# Substitutions in a nanobody modelled against steroid delta-isomerase

The target was steroid delta-isomerase from Alphaproteobacteria.

Target sequence: MTSPDQMVRAVQSYVEAFDKGDPEMVVALFAADATVEDPVGTPPHVGHEAIRAFYTKSMQTGAKLHLDGPVRVAGDTAAFAFHVGFAKPGMQVDVIDLFRFGPDGKVVSMQAFFGPTNMKGF

Starting nanobody, numbered sequentially: EVQLVESGGGLVQAGESLRLSCAASGSLSLVYLLGWYRQPPGKQREGVAAIFVGDPLFYAESVKGRFAISKANAKNTVYLQMNSLRPEDTAVYYCKVIEEYGTYWGQGTQVTVSS

Computed backbone of the complex, before any changes:
Amino acid sequence: MTSPDQMVRAVQSYVEAFDKGDPEMVVALFAADATVEDPVGTPPHVGHEAIRAFYTKSMQTGAKLHLDGPVRVAGDTAAFAFHVGFAKPGMQVDVIDLFRFGPDGKVVSMQAFFGPTNMKGF
Amino acid sequence: EVQLVESGGGLVQAGESLRLSCAASGSLSLVYLLGWYRQPPGKQREGVAAIFVGDPLFYAESVKGRFAISKANAKNTVYLQMNSLRPEDTAVYYCKVIEEYGTYWGQGTQVTVSS
Repeated sequence: MTSPDQMVRAVQSYVEAFDKGDPEMVVALFAADATVEDPVGTPPHVGHEAIRAFYTKSMQTGAKLHLDGPVRVAGDTAAFAFHVGFAKPGMQVDVIDLFRFGPDGKVVSMQAFFGPTNMKGF
Repeated sequence: EVQLVESGGGLVQAGESLRLSCAASGSLSLVYLLGWYRQPPGKQREGVAAIFVGDPLFYAESVKGRFAISKANAKNTVYLQMNSLRPEDTAVYYCKVIEEYGTYWGQGTQVTVSS
């Protein structure tokens, strides 16, 4: 069973992965058959190969994640608000992520909530 | 220097389709956004559809299910397929590119949808 502390540490590792530009740190958080829906309403990325490709491309922008408050944990889910800054100044995306954890402590599904009203400088 | 040229606008009847094209001259560096915006008569310019870096697509609620944005990287071109057109889609349509060194707008193409 995934503890609240394990869930918070997974979110912190996710944020740190962007600080380091290291997509393998992100992939390591996910179950082998995990899904990433980013943003919600788009086709999910399924499995490590697709997840790696998505985050590799995302990190090429110089994206950095900045938590906007504490990670919320309930049941097997962590929810956290953050904003994304980029290498090009003047652009920001405000996001809420949900991470759902499996019994082995890996993320089995991730959903990112943002849309056009959350994208500043675009 | 990058220049954007829109084409494909025109006058059509409600329910018909149009395909807009936007060709970029010059080399694009790291691209953050490829998008279509429109300015209806007497209103502010508004976002219609965009391809965000990492390839997620965004659509204004008023065009979801009717419009489709796509790109052809080999041709340096972005497209807007507009199906089931309505009179309220009447506007000047602009393409926009945000990339590492600049933000660029096309000069616009008129789309007029008669009832």

All structures and effects described here came from computation, and none was measured by experiment.

## Mutant 1: I98Y

I98Y was predicted to be a large setback. In the starting binder, I98 of CDR3 lay against target K88, M91 and F122, whereas with tyrosine there the complex could not be modelled with confidence. A long ring with a polar tip may have been too much for a space that suited a compact aliphatic side chain. The starting design remained the running best.

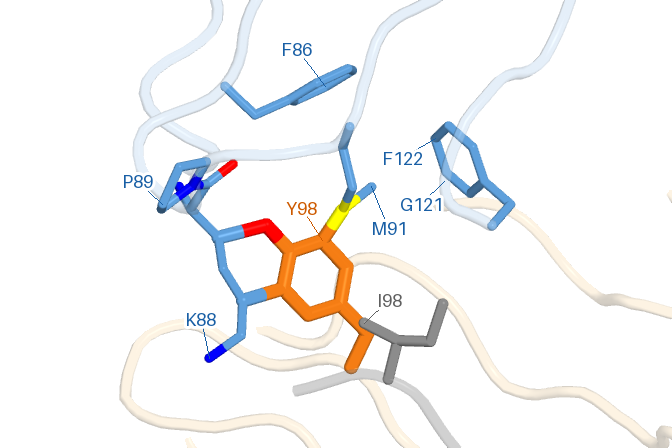
I98Y is shown with the old side chain in gray, the new one in orange and target residues, including K88, M91 and F122, in blue. Throughout, dashed lines are the polar contacts of just the one model drawn; only those that persist from model to model count as bonds in the text.

## Mutant 2: F52L

Carrying F52L, the binder formed a predicted interaction that roughly matched that of the running best. Leucine at this CDR2 position met target M119 and F122, just as phenylalanine had. Either hydrophobic side chain apparently served to cover these nonpolar loop residues, and F52 was retained.

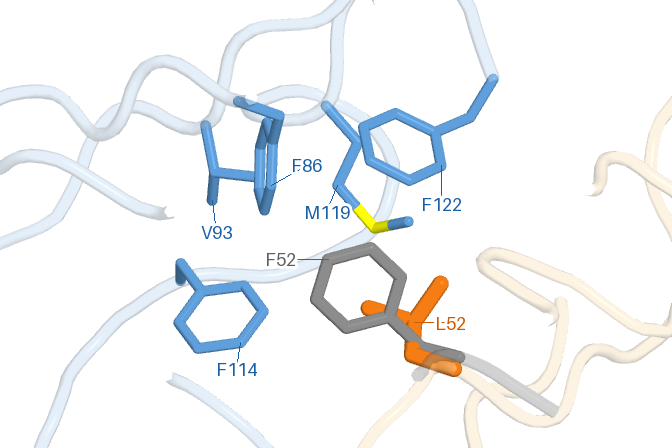
F52L is shown with target F86, V93, F114, M119 and F122.

## Mutant 3: P56L

In the modelled complex, P56L was an affinity-enhancing change. P56 of CDR2 had touched only target P39, while leucine kept that contact and also reached target F114. The longer side chain probably buried more of this hydrophobic patch, outweighing the loss of contact between binder F58 and P39. This mutant became the running best.

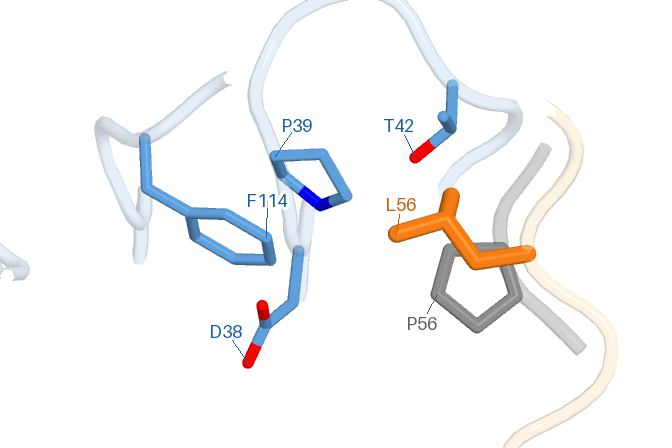
P56L is shown with target D38, P39, T42 and F114.

## Mutant 4: F52Y

F52Y was likely an improvement. In the running best, F52 lay against target F86, M119 and F122. Tyrosine kept M119 and F122 but gave up F86, while neighbouring binder V53 gained F86 and F122, and binder D55 settled against target K57. In CDR1, L30 and Y32 lost their contacts with target T61.

No hydrogen bond to the target appeared for the new hydroxyl, so the benefit may have come from the repacking around it. The running best now carried P56L+F52Y.

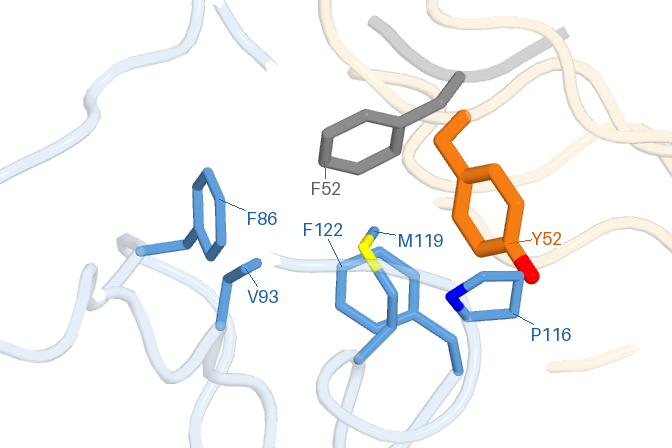
F52Y is shown with target F86, V93, P116, M119 and F122.

## Mutant 5: E100L

With E100L, the computed interaction was about as strong as that of the running best. E100 of CDR3 had used its backbone to hydrogen-bond to target K88. Leucine lacked that bond but rested against target A87 and K88. Elsewhere, binder L30 regained target T61, while binder D55 and F58 lost packing with target K57 and G115, respectively. The gains and losses seemed to cancel, and E100 stayed.

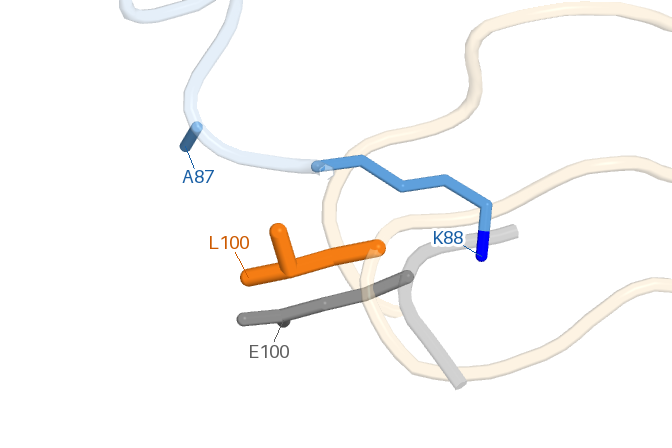
E100L is shown with target A87 and K88.

## Mutant 6: D55Q

D55Q was predicted to reduce the binder's affinity for the target. D55 of CDR2 had lain against K57, on a target helix, and formed a salt bridge with it. Neutral glutamine only grazed the lysine, and the bond from the backbone of binder E100 to target K88 also disappeared. Loss of the charge pair was the simplest explanation, and the aspartate was kept.

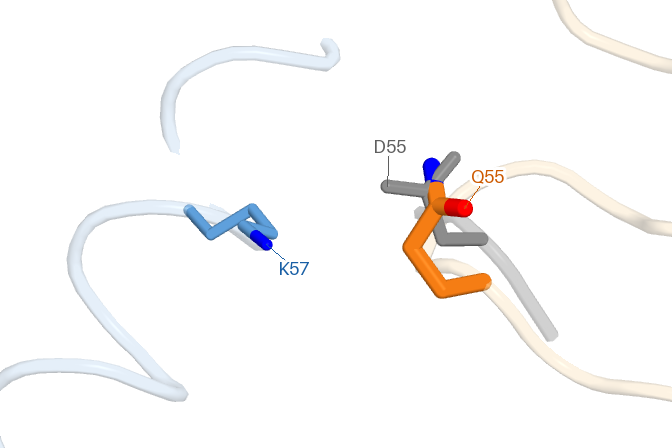
D55Q is shown with target K57.

## Mutant 7: Y52H

Y52H was likely a setback. Histidine touched target M119 and F122, as tyrosine had. Binder L30 and F58 gained contacts with target T61 and M119, respectively, but binder E100 lost its bond to target K88. The smaller, more polar ring may have covered the nonpolar surface less well, although the contacts alone did not settle this. Y52 remained.

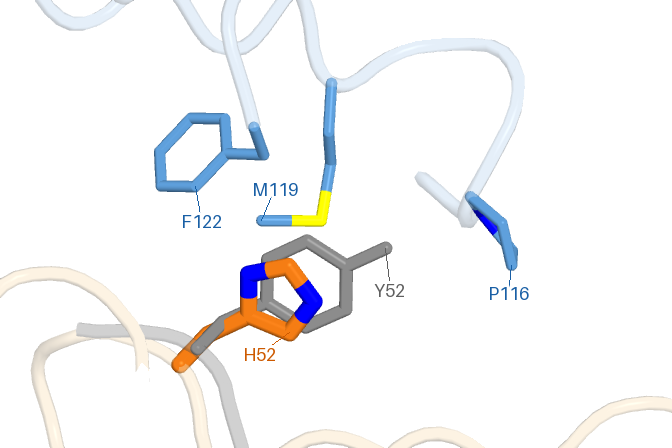
Y52H is shown with target P116, M119 and F122.

## Mutant 8: Y52L

Carrying Y52L, the binder formed a weaker predicted interaction than the running best did. Leucine still met target M119 and F122, but binder V53 lost target F86 and F122, and binder D55 lost its packing against target K57. Renewed CDR1 contacts with target T61 did not compensate.

This largely undid the rearrangement seen with F52Y. It also fitted the earlier results, in which leucine matched phenylalanine and tyrosine surpassed it. Y52 was retained.

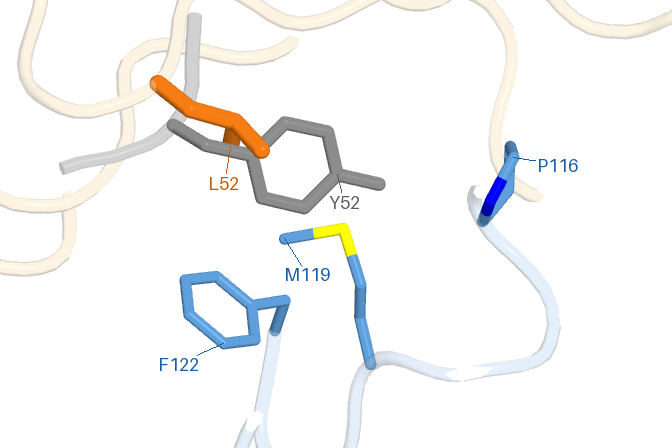
Y52L is shown with target P116, M119 and F122.

## Mutant 9: E100R

For the modelled complex, E100R was an affinity-reducing change. Arginine in CDR3 hardly reached target A87 and K88, and the backbone hydrogen bond to K88 was lost. Leucine had given up the same bond without a net penalty, but had supplied packing in return. Arginine offered little packing and placed a positive charge near a lysine, either of which could explain the difference. The substitution was dropped.

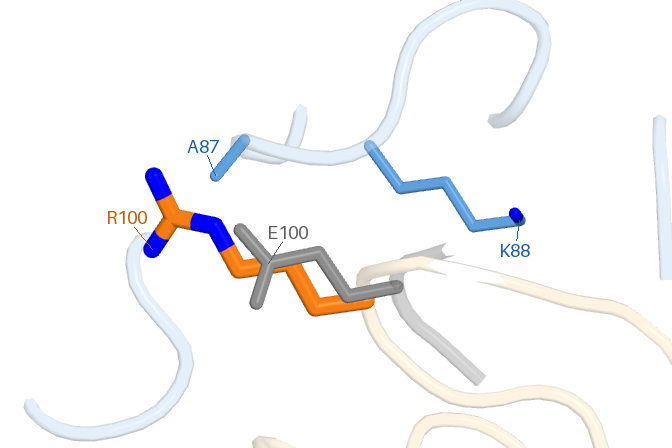
E100R is shown with target A87 and K88.

## Mutant 10: E99D

E99D was likely a wash. The backbone of E99, in CDR3, had hydrogen-bonded to target K88, whereas the shorter aspartate made only marginal contact. Binder L30 picked up target T61, and binder Y32 picked up target F122. Either the bond contributed little or these gains offset its loss. The running best was unchanged.

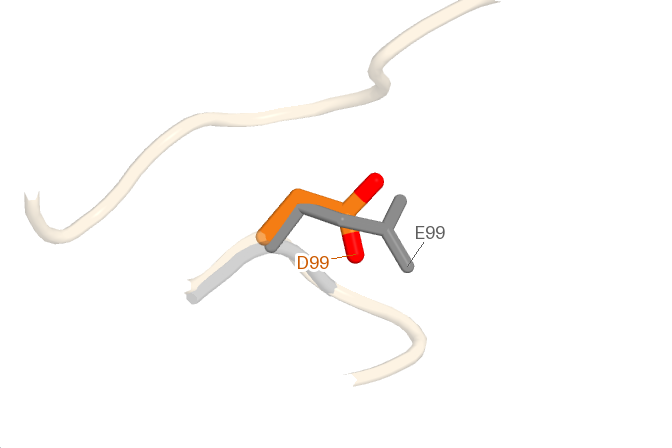
E99D is shown with no target residue near enough to be drawn.

## Mutant 11: Y32A

With Y32A, the predicted interaction was far weaker than that of the running best. Y32 of CDR1 had nestled against target F86, K88 and M91 and hydrogen-bonded to the K88 backbone. With alanine, no reliable arrangement of the complex emerged. The tyrosine therefore appeared to be an anchor, although removing ring and hydroxyl together could not show which mattered. Y32 was kept.

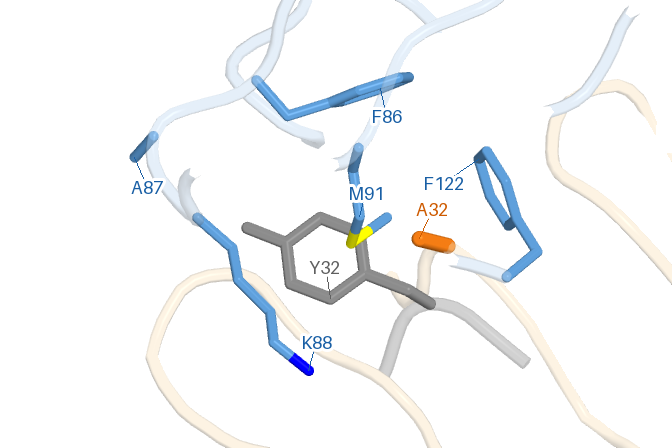
Y32A is shown with target F86, A87, K88, M91 and F122.

## Mutant 12: L33I

L33I was computed to be a strongly affinity-reducing change. Both isomers at this CDR1 position touched target F122, and the mutant even gained a hydrogen bond from binder K96 to the F122 backbone. However, binder V53 lost F122, binder D55 lost packing with target K57, and binder E100 lost its bond to target K88.

Isoleucine branches closer to the backbone than leucine and may have disturbed the surrounding loops, but the contacts did not fully explain so large an effect. L33 stayed.

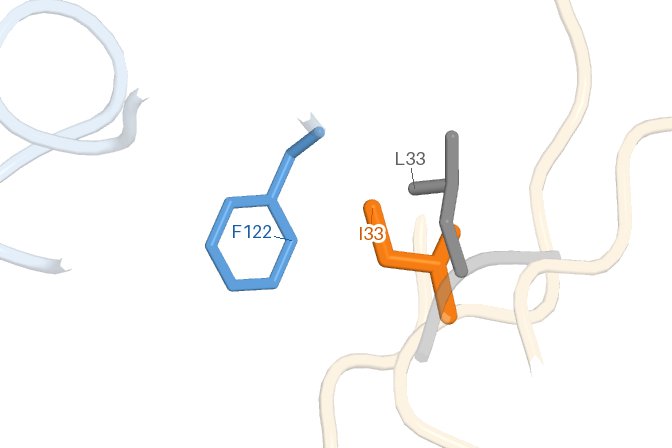
L33I is shown with target F122.

## Mutant 13: K96T

K96T was likely a severe setback. K96, at the base of CDR3, had only brushed target F122, yet the threonine mutant gave no trustworthy model of the complex. So slight a contact did not account for the result. The lysine may have supported the shape of CDR3, or offered a favorable charge near the end of the target chain. It was retained.

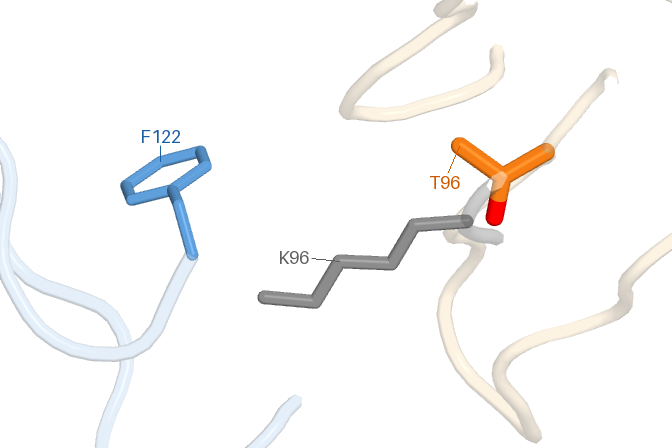
K96T is shown with target F122.

## Mutant 14: V53F

Carrying V53F, the binder formed a stronger predicted interaction than the running best did. V53 of CDR2 had touched target T61, F86 and F122. Phenylalanine gave up T61, kept F86 and F122, added target M119, and hydrogen-bonded through its backbone to target K57. Binder F58 also gained target F114 and M119, and binder Y32 bonded to the T61 backbone.

The larger ring probably filled this aromatic, methionine-lined site more completely. Binder E100 lost its bond to target K88, and binder D55 lost packing with K57 but kept the salt bridge. The running best became P56L+F52Y+V53F.

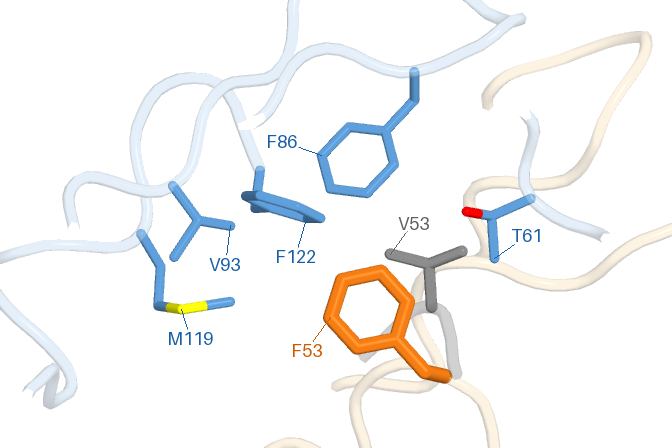
V53F is shown with target T61, F86, V93, M119 and F122.

## Mutant 15: Y52M

In the modelled complex, Y52M lowered affinity. Methionine preserved the contacts with target M119 and F122, while binder F58 lost target G115. Every residue tried at position 52 had reached M119 and F122, so touching them did not explain the preference for tyrosine. Its rigid, extended shape may have positioned the rest of CDR2 better. Y52 was again kept.

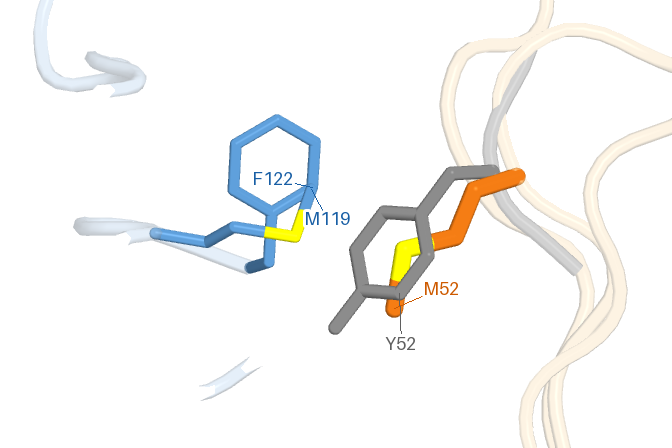
Y52M is shown with target M119 and F122.

## Mutant 16: F58I

F58I was likely a setback. F58 of CDR2 had spread across target F114, G115, P116 and M119, whereas isoleucine reached only P116. Binder L33 also lost target F122. Hydrophobicity alone seemed insufficient here, since a short, branched side chain could not span the surface covered by a flat ring. F58 remained.

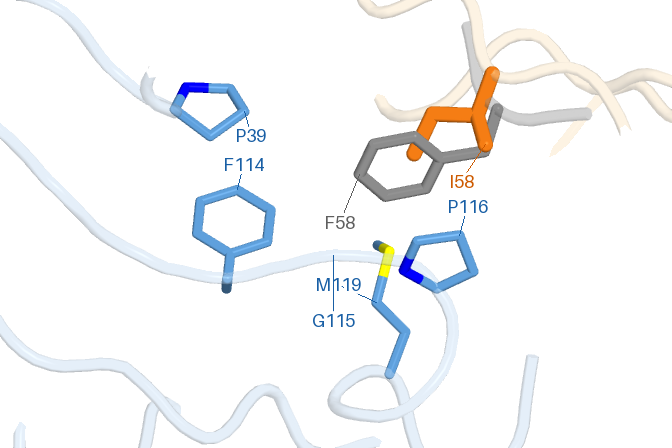
F58I is shown with target P39, F114, G115, P116 and M119.

## Mutant 17: Y32F

With Y32F, the computed interaction was about equal to that of the running best. Phenylalanine in CDR1 lost the hydrogen bonds that tyrosine had made to the backbones of target T61 and K88, but still lay against target T61, F86, K88 and M91. Together with Y32A, this suggested that the ring supplied most of the benefit and the hydroxyl little. The substitution was not carried forward.

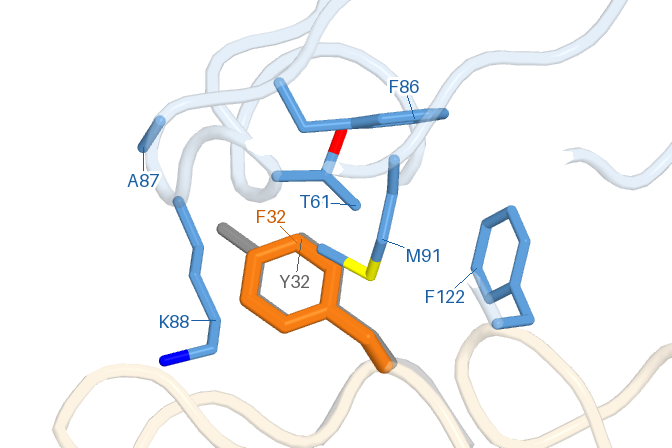
Y32F is shown with target T61, F86, A87, K88, M91 and F122.

## The final design and the target's preferences

The best design overall carried F52Y+V53F+P56L, all in CDR2. It was predicted to bind far better than the starting nanobody, and its interface was modelled with confidence.

Final sequence: EVQLVESGGGLVQAGESLRLSCAASGSLSLVYLLGWYRQPPGKQREGVAAIYFGDLLFYAESVKGRFAISKANAKNTVYLQMNSLRPEDTAVYYCKVIEEYGTYWGQGTQVTVSS

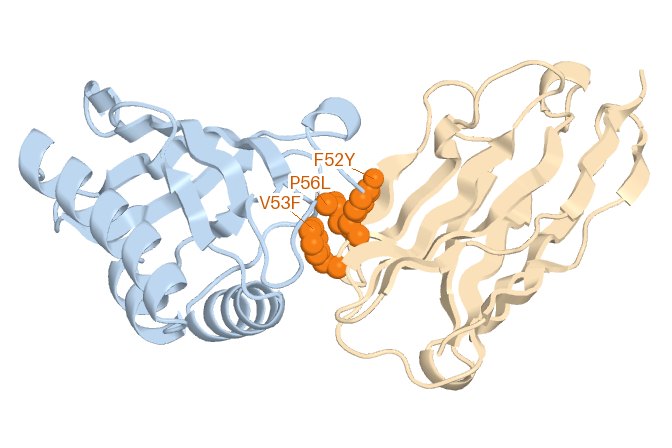
The whole final complex is shown with the target in pale blue, the binder in pale orange and the side chains that differ from the start as orange spheres.

The predictions favored well-fitted hydrophobic coverage of the target's loops. Target F122 was central, meeting binder L33, Y52, F53 and I98, while its backbone hydrogen-bonded to framework residue Y37. Around target F86, M119 and F122, the preferred binder residues were tyrosine at 52 and phenylalanine at 53. Leucine at binder position 56 bridged target P39 and F114, and phenylalanine at 58 covered F114, G115, P116 and M119. Binder position 32 needed an aromatic ring against target F86, K88 and M91, with or without a hydroxyl.

Among the polar residues, the predictions favored binder D55 opposite target K57, and they favored keeping binder K96 despite its slight contact. Binder positions 99 and 100 were more tolerant, accepting aspartate and leucine, respectively, without gain. The changes to avoid in the binder were shrinking the side chains at 32, 52 or 58, neutralizing D55, placing arginine at 100 near target K88, and disturbing the residues around target F122 with I98Y, L33I or K96T.